# Designing a nanobody against a TraR/DksA family regulator

The binder covers a patch of helix and loop on a TraR/DksA family transcriptional regulator from Rhizobacter sp., where nonpolar side chains lie beside charged ones. All structures and outcomes here are computed predictions, not experimental measurements.

Target: MSPLTAQQTRSLELLLIEREKQLDAEIASARDATRQRNDARLGDVTDRKEGADQDVTEEVAEAETGRDITELNAVQAARLRLGAGLYGRCLDCAEPIAYARLQAQPAASRCARCQTGHEEKLGQQR

Starting nanobody: QVQLVESGGGLVQPGRSLRLSCAASGYTISDETMAWYRQAPGKQRELVASISSRGVALYADSVKGRFTISRDNGKNTVYLQMNSLKPEDTAVYYCNVVDTGYWGQGTQVTVSS

Predicted starting complex, target first:
């Protein structure tokens, strides 16, 4: 498996930068929407009967935000690997990660073989 | 409750050594890849070293040859041996379980005369 070229690494860096911007914006928007809903509740007593519906809405929004935060952490970690000169190396076996895999999953920290082995170990409960 | 607790930081003179520890509780790290990061004031957090469950270690160019990451799965603990310390190594050092949101609170390392 060949290491990434400089051009491939730059292309993947741009993907990570763009994805980080998207996730930052989505998380910020979700937090603003929560603040606006809370402000509306405090300003209108008749909406207290509808507070339970907004509590369910907040639970769904919190779950979606939690998934976004998890992905943001992985994207940020991948960018930190770029800064350290370690991007594109499998952290489990040290071998290069295939470019095609990184195109599909720019934040991947494991090559396909090590990722599959990790998932099979978790699934061996039969 | 998952906790990672870093320790071993302090103030040392240039050229000296420190050993950091990261003890995990509520989570078994033996099958995980573990990493050390650091963040200096006003700077971006950076990856320092990682160690796989099989003991494969990788190092940032800035610390290669001076730092050694190791693990003791029996103690559920990861270590960072830091030799030949420089003022540029001054930072808060964080332990992390790779691909998770599990981070320690950090331990301060200050290298100054």
């Amino acid at each position: 498996m060949s290491p990434l070229t400089a051009q491939q690494t730059r292309s993947l860096e741009l993907l990570l930068i763009e994805r980080e911007k998207q996730l930052d914006a989505e998380i910020a928007s979700a937090r603003d929407a929560t603040r606006q809903r809370n402000d509306a509740r405090l300003g209108d007593v008749t909406d207290r009967k509808e507070g339970a519906d907004q509590d369910v809405t907040e639970e769904v929004a919190e779950a979606e935000t939690g998934r976004d935060i998890t992905e943001l952490n992985a994207v940020q970690a991948a960018r930190l690997r770029l800064g350290a000169g370690l991007y594109g190396r499998c952290l489990d076996c040290a071998e290069p990660i295939a470019y095609a895999r990184l195109q599909a999953q720019p934040a991947a920290s494991r090559c396909a073989r090590c990722q599959t082995g990790h998932e099979e170990k978790l699934g061996q409960q039969r | 409750q998952v906790q990672l607790v870093e320790s071993g930081g302090g103030l040392v003179q240039p050229g000296r050594s420190l050993r950091l520890s990261c003890a995990a509780s509520g989570y078994t790290i033996s099958d995980e890849t573990m990493a050390w990061y650091r963040q200096a004031p006003g700077k971006q957090r950076e990856l320092v070293a990682s160690i796989s469950s099989r003991g494969v270690a990788l190092y940032a160019d800035s610390v290669k040859g001076r730092f050694t990451i190791s693990r003791d799965n029996g103690k559920n603990t990861v270590y960072l041996q830091m030799n030949s310390l420089k003022p540029e190594d001054t930072a808060v050092y964080y332990c992390n379980v790779v691909d998770t949101g599990y981070w320690g609170q950090g331990t301060q390392v200050t290298v100054s005369s």

Numbering runs sequentially along each chain rather than following an antibody scheme. Mutations are always in the binder, and each round is compared with the template, the best design so far.

## Round 1

In CDR3, Asp99 hydrogen-bonds to target Ser109 and forms a salt bridge with Arg110. What does p.Asp99Tyr do?

Prediction: The mutation is advantageous and enters the template. Tyr99 hydrogen-bonds to target Asp92 and packs against Arg110, while binder Val56 gains contact with target Cys93. Ring packing may compensate for the lost charge pair.

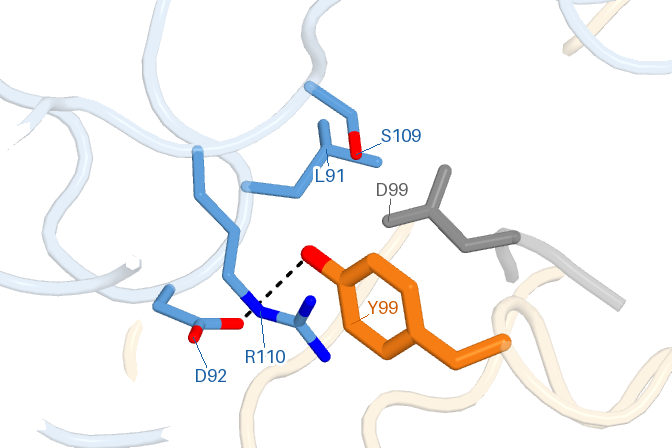
p.Asp99Tyr near target Asp92, Ser109 and Arg110, with the old side chain gray, the new one orange and target residues blue. In every panel, a dashed line is a polar contact in that particular model; a bond that most other predictions lack is treated as absent in the text.

## Round 2

In CDR2, Val56 touches target Cys93, and Leu58 lies against target Leu86, Arg89, Leu91 and Ala94. How does p.Val56Ala + p.Leu58Pro fare?

Prediction: The pair is severely damaging. No reliable binding pose emerges. Both mutations remove nonpolar surface, and proline may also distort the backbone.

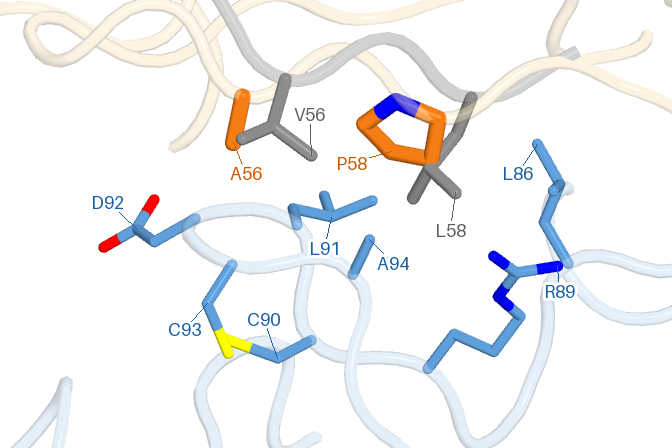
p.Val56Ala + p.Leu58Pro beside target Leu86, Arg89, Leu91 and Cys93.

## Round 3

Asp31 in CDR1 has no lasting target contact, and Tyr59 in CDR2 only grazes target Leu86. Does p.Asp31Asn + p.Tyr59Ile matter?

Prediction: The pair is advantageous and is carried forward. Neither position gains a contact, while binder Gln44 leaves target Leu80 and Tyr99 loses its bond to target Asp92. The contacts do not explain the gain.

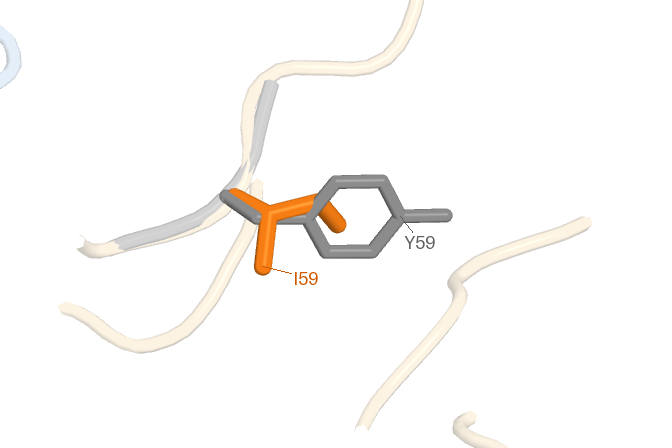
p.Tyr59Ile, with no target residue near enough to draw.

## Round 4

Leu58 covers the target patch around Leu86 and Leu91, Ile59 skims Leu86, and Tyr99 now meets target Ser109 and Arg110. What follows from p.Leu58Phe + p.Ile59Ala + p.Tyr99His?

Prediction: The combination is damaging. Phe58 keeps leucine's partners and Ala59 stays peripheral, but His99 moves to target Ala74. Binder Leu47 gains target Leu80, Val56 leaves target Cys93, and Ser52 and Arg54 lose their hydrogen bonds to the target's Asp92 backbone. The binder may have shifted, loosening CDR2.

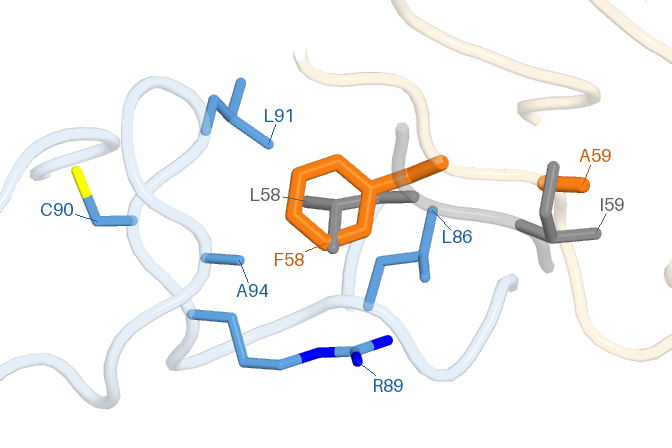
p.Leu58Phe + p.Ile59Ala near target Leu86, Arg89, Leu91 and Ala94.

## Round 5

Val56 rests on target Cys93 and Ala94, while Tyr99 hydrogen-bonds to target Ser109 and packs against it and Arg110. What about p.Val56Ile + p.Tyr99His?

Prediction: These mutations are tolerated, with no real change, so the template stays. Ile56 retains Cys93 and His99 retains the Ser109 bond. Histidine alone therefore seems unlikely to explain round 4.

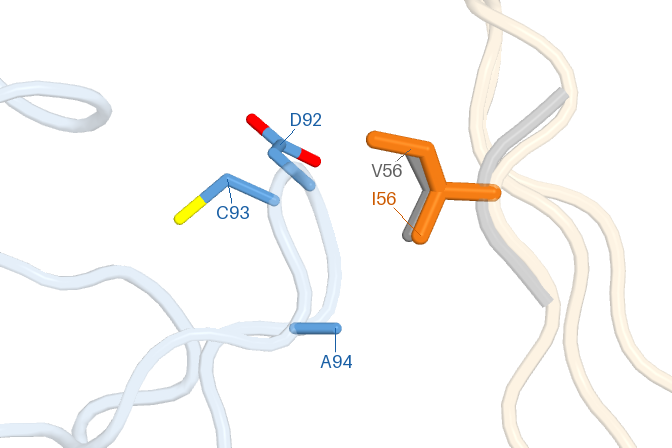
p.Val56Ile beside target Asp92, Cys93 and Ala94.

## Round 6

Ser52 in CDR2 sits against target Asp92 and hydrogen-bonds to its backbone, while Leu58 covers target Leu86 and Leu91. How does p.Ser52Tyr + p.Leu58Arg compare?

Prediction: Heavy damage results, and no dependable pose is found. Tyrosine may crowd Asp92, and arginine brings positive charge to a largely nonpolar patch beside target Arg89. Either could be responsible.

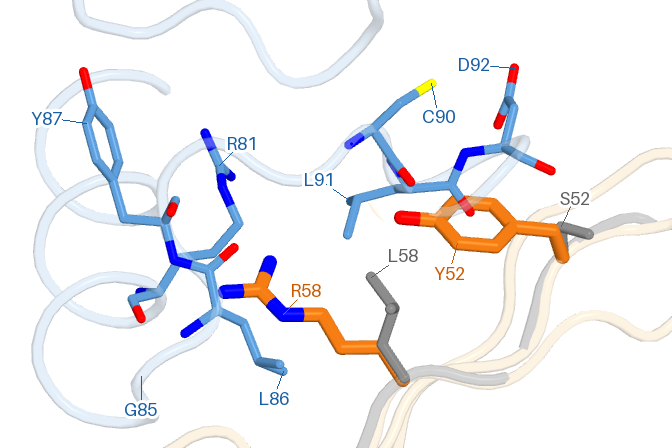
p.Ser52Tyr + p.Leu58Arg laid onto the template's pose, near target Leu86, Leu91 and Asp92.

## Round 7

Thr33 in CDR1 and Ser52 both hydrogen-bond to target Asp92, and Val98 in CDR3 brushes target Leu91. What does p.Thr33Ile + p.Ser52Ile + p.Val98Ile do?

Prediction: The trio is strongly damaging. The binder has no convincing placement. Two hydroxyls beside Asp92 give way to bulkier hydrocarbon, which may fit poorly there.

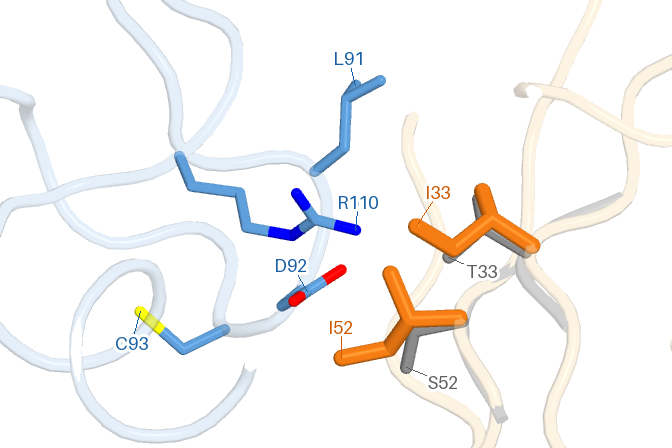
p.Thr33Ile + p.Ser52Ile laid onto the template's pose, near target Leu91, Asp92 and Arg110.

## Round 8

Val56 contacts target Cys93 and Ala94. What is the effect of p.Val56Phe?

Prediction: The ring is tolerated without benefit and is not adopted. Like isoleucine, phenylalanine touches only Cys93, suggesting an edge position with room to spare.

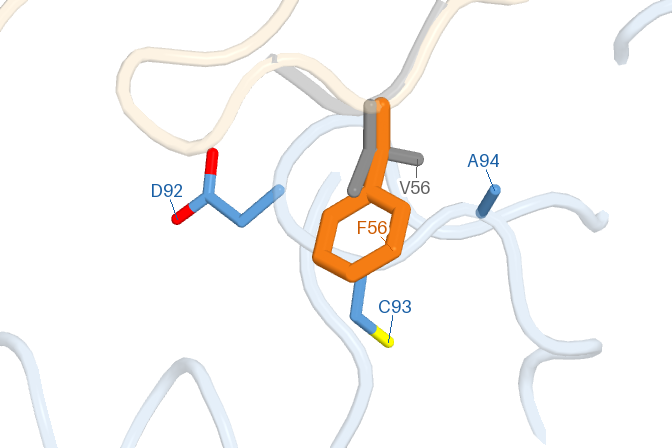
p.Val56Phe beside target Asp92, Cys93 and Ala94.

## Round 9

Thr33 and Ser52 each offer target Asp92 a hydrogen bond. How does p.Thr33Gln + p.Ser52Pro fare?

Prediction: This pair proves very damaging, leaving the pose unresolved. Glutamine may be too long, while proline lacks serine's hydroxyl and could bend CDR2.

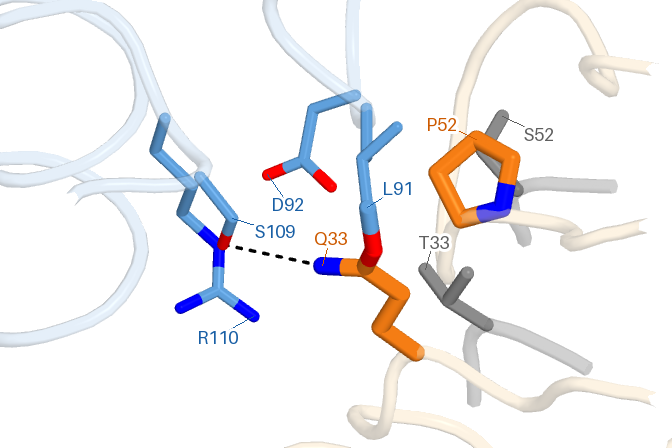
p.Thr33Gln + p.Ser52Pro near target Leu91, Asp92 and Arg110.

## Round 10

Thr33 bonds to target Asp92, Tyr99 meets target Ser109 and Arg110, and Gly101 in CDR3 has no regular partner. What follows from p.Thr33Val + p.Tyr99Asp + p.Gly101Pro?

Prediction: Together they are advantageous and give the new template. Val33 packs against target Leu91, Asp99 restores the Arg110 salt bridge, and Pro101 makes no stable contact. Valine keeps threonine's shape while suiting a nonpolar neighbour, and proline may stiffen CDR3. No mutation can be credited alone, especially as tyrosine outperformed aspartate in round 1.

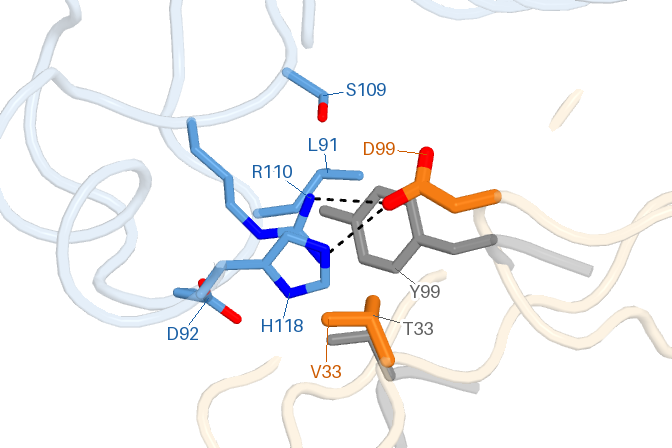
p.Thr33Val + p.Tyr99Asp near target Leu91, Asp92, Ser109 and Arg110.

## Round 11

Ser52 still nestles against target Asp92, bonded to its backbone. What does p.Ser52Val do by itself?

Prediction: This single mutation is severely damaging. No credible pose remains. Valine cannot form the side-chain hydrogen bond, and its branch may crowd the target loop.

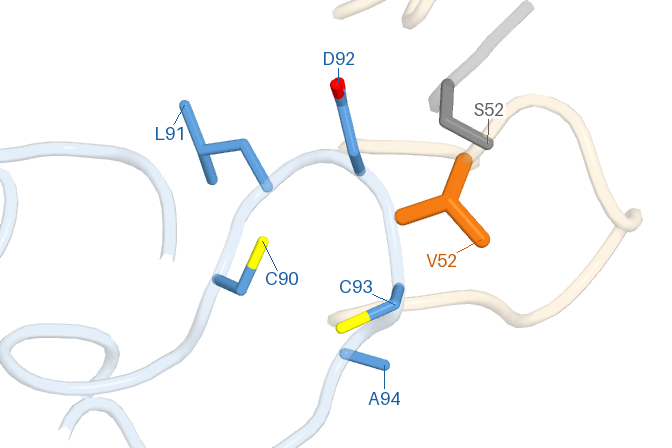
p.Ser52Val beside target Leu91, Asp92 and Cys93.

## Round 12

Ser52's partner, target Asp92, is negatively charged. How does p.Ser52Arg compare?

Prediction: Arginine is highly damaging. Again the binder finds no settled position. Opposite charge apparently cannot replace a short hydroxyl that reaches the backbone.

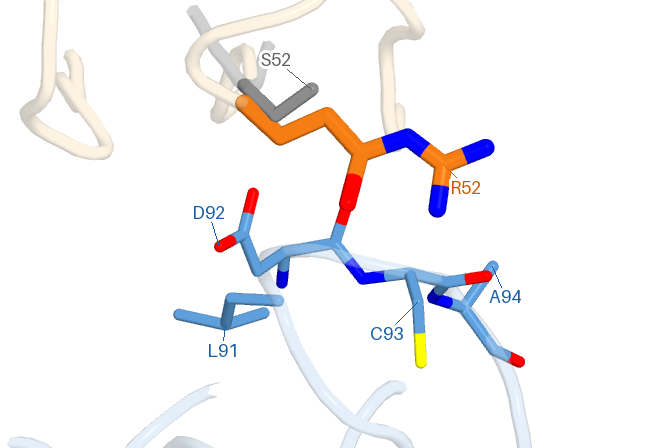
p.Ser52Arg beside target Leu91, Asp92 and Cys93.

## Round 13

Val98 makes only glancing contact with target Leu91. Does p.Val98Ile matter?

Prediction: It is tolerated, leaving the template in place. Ile98 packs more fully against Leu91, to no evident benefit. This points toward positions 33 and 52 as the trouble in round 7.

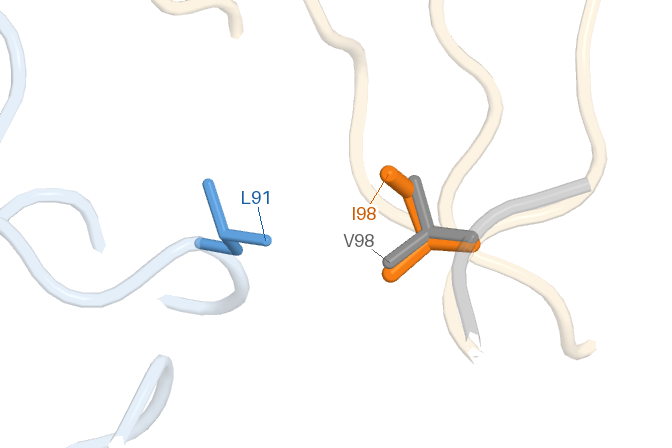
p.Val98Ile beside target Leu91.

## Round 14

Val33 rests on target Leu91, Ser50 in CDR2 just reaches it, and Ser52 bonds to target Asp92. What about p.Val33Met + p.Ser50Tyr + p.Ser52Ala?

Prediction: The set is badly damaging. Met33 spreads over target Leu91, Asp92 and Arg110, and Tyr50 meets target Arg81 and Leu91. Ala52 still touches Asp92, but the backbone bonds from binder positions 52 and 54 vanish, as does Val56's contact with target Cys93. Added packing seemingly cannot replace that anchor.

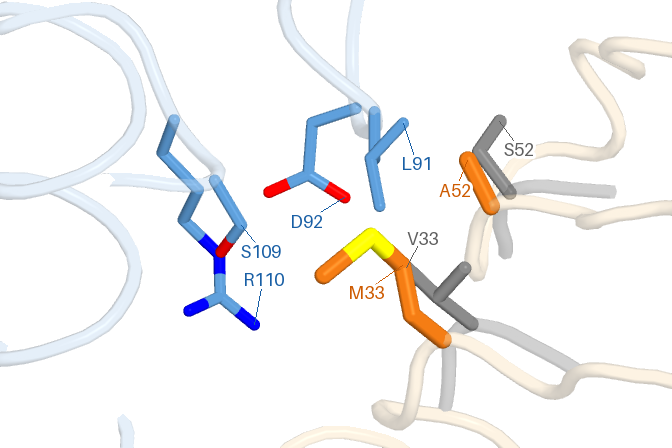
p.Val33Met + p.Ser52Ala near target Leu91, Asp92 and Arg110.

## Round 15

Leu58 contacts target Leu86, Arg89, Leu91 and Ala94, while Ile59 grazes Leu86. How does p.Leu58Phe + p.Ile59Trp fare?

Prediction: The pair is damaging, though both positions keep their partners. Binder Asn31 gains target Lys121, and Glu32 gains target Arg110 and His118. However, binder Ala60 and Asp61 lose target Ala84, and Val56 loses target Cys93. The extra bulk may tilt the binder, and Phe58, shared with round 4, is the likelier suspect.

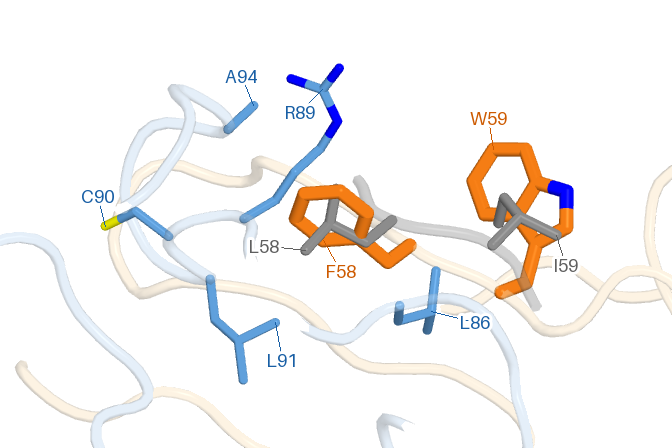
p.Leu58Phe + p.Ile59Trp near target Leu86, Arg89, Leu91 and Ala94.

## Round 16

Ser50 lightly touches target Leu91. What does p.Ser50Tyr do alone?

Prediction: Tyrosine is tolerated, with no net gain, and is not kept. It hydrogen-bonds to target Arg81 and packs against Arg81 and Leu91. The damage in round 14 thus probably involves position 52, position 33 or both.

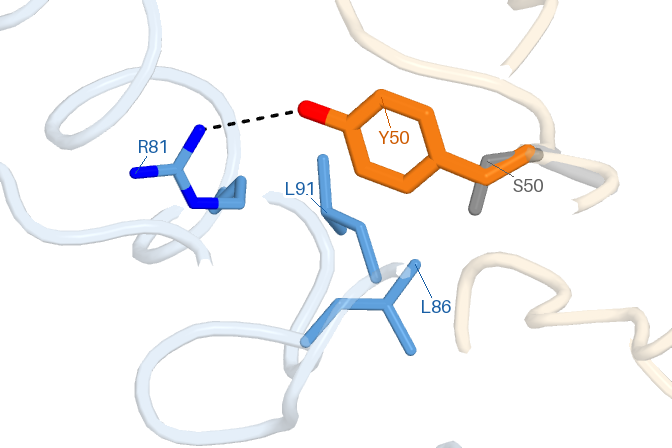
p.Ser50Tyr near target Arg81, Leu86 and Leu91.

## What the target wants

The best design comes from round 10 and carries p.Asp31Asn + p.Thr33Val + p.Tyr59Ile + p.Gly101Pro, with position 99 back to aspartate. It is predicted to be far better than the start, with a confidently modelled interface.

Final nanobody: QVQLVESGGGLVQPGRSLRLSCAASGYTISNEVMAWYRQAPGKQRELVASISSRGVALIADSVKGRFTISRDNGKNTVYLQMNSLKPEDTAVYYCNVVDTPYWGQGTQVTVSS

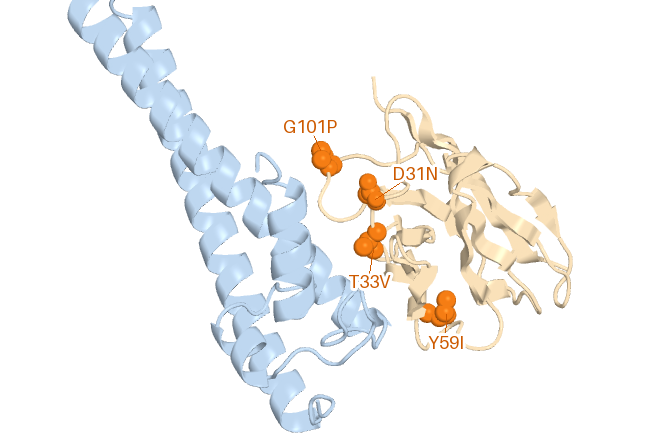
The final complex, with the target pale blue, the binder pale orange and side chains that differ from the start as orange spheres.

Above all, the predictions favor serine at binder position 52, joining Arg54 in hydrogen-bonding to the target's Asp92 backbone. They also favor leucine at 58 over target Leu86, Arg89, Leu91 and Ala94, and a compact residue at 33, such as valine against Leu91. In the framework, which is never varied, Tyr37, Leu47, Ala60 and Asp61 hold the target surface spanning Leu80 to Leu86.

Other binder positions appear more forgiving. Position 56 accepts valine, isoleucine or phenylalanine against target Cys93, and 99 accepts aspartate, tyrosine or histidine near target Ser109 and Arg110. Larger side chains at 50 and 98 add contacts without predicted benefit.

The predictions argue against replacing Ser52 and against proline, arginine or phenylalanine at 58, although those three appear only alongside other mutations. Above any new contact, they favor keeping CDR2 seated on the target's Asp92 loop.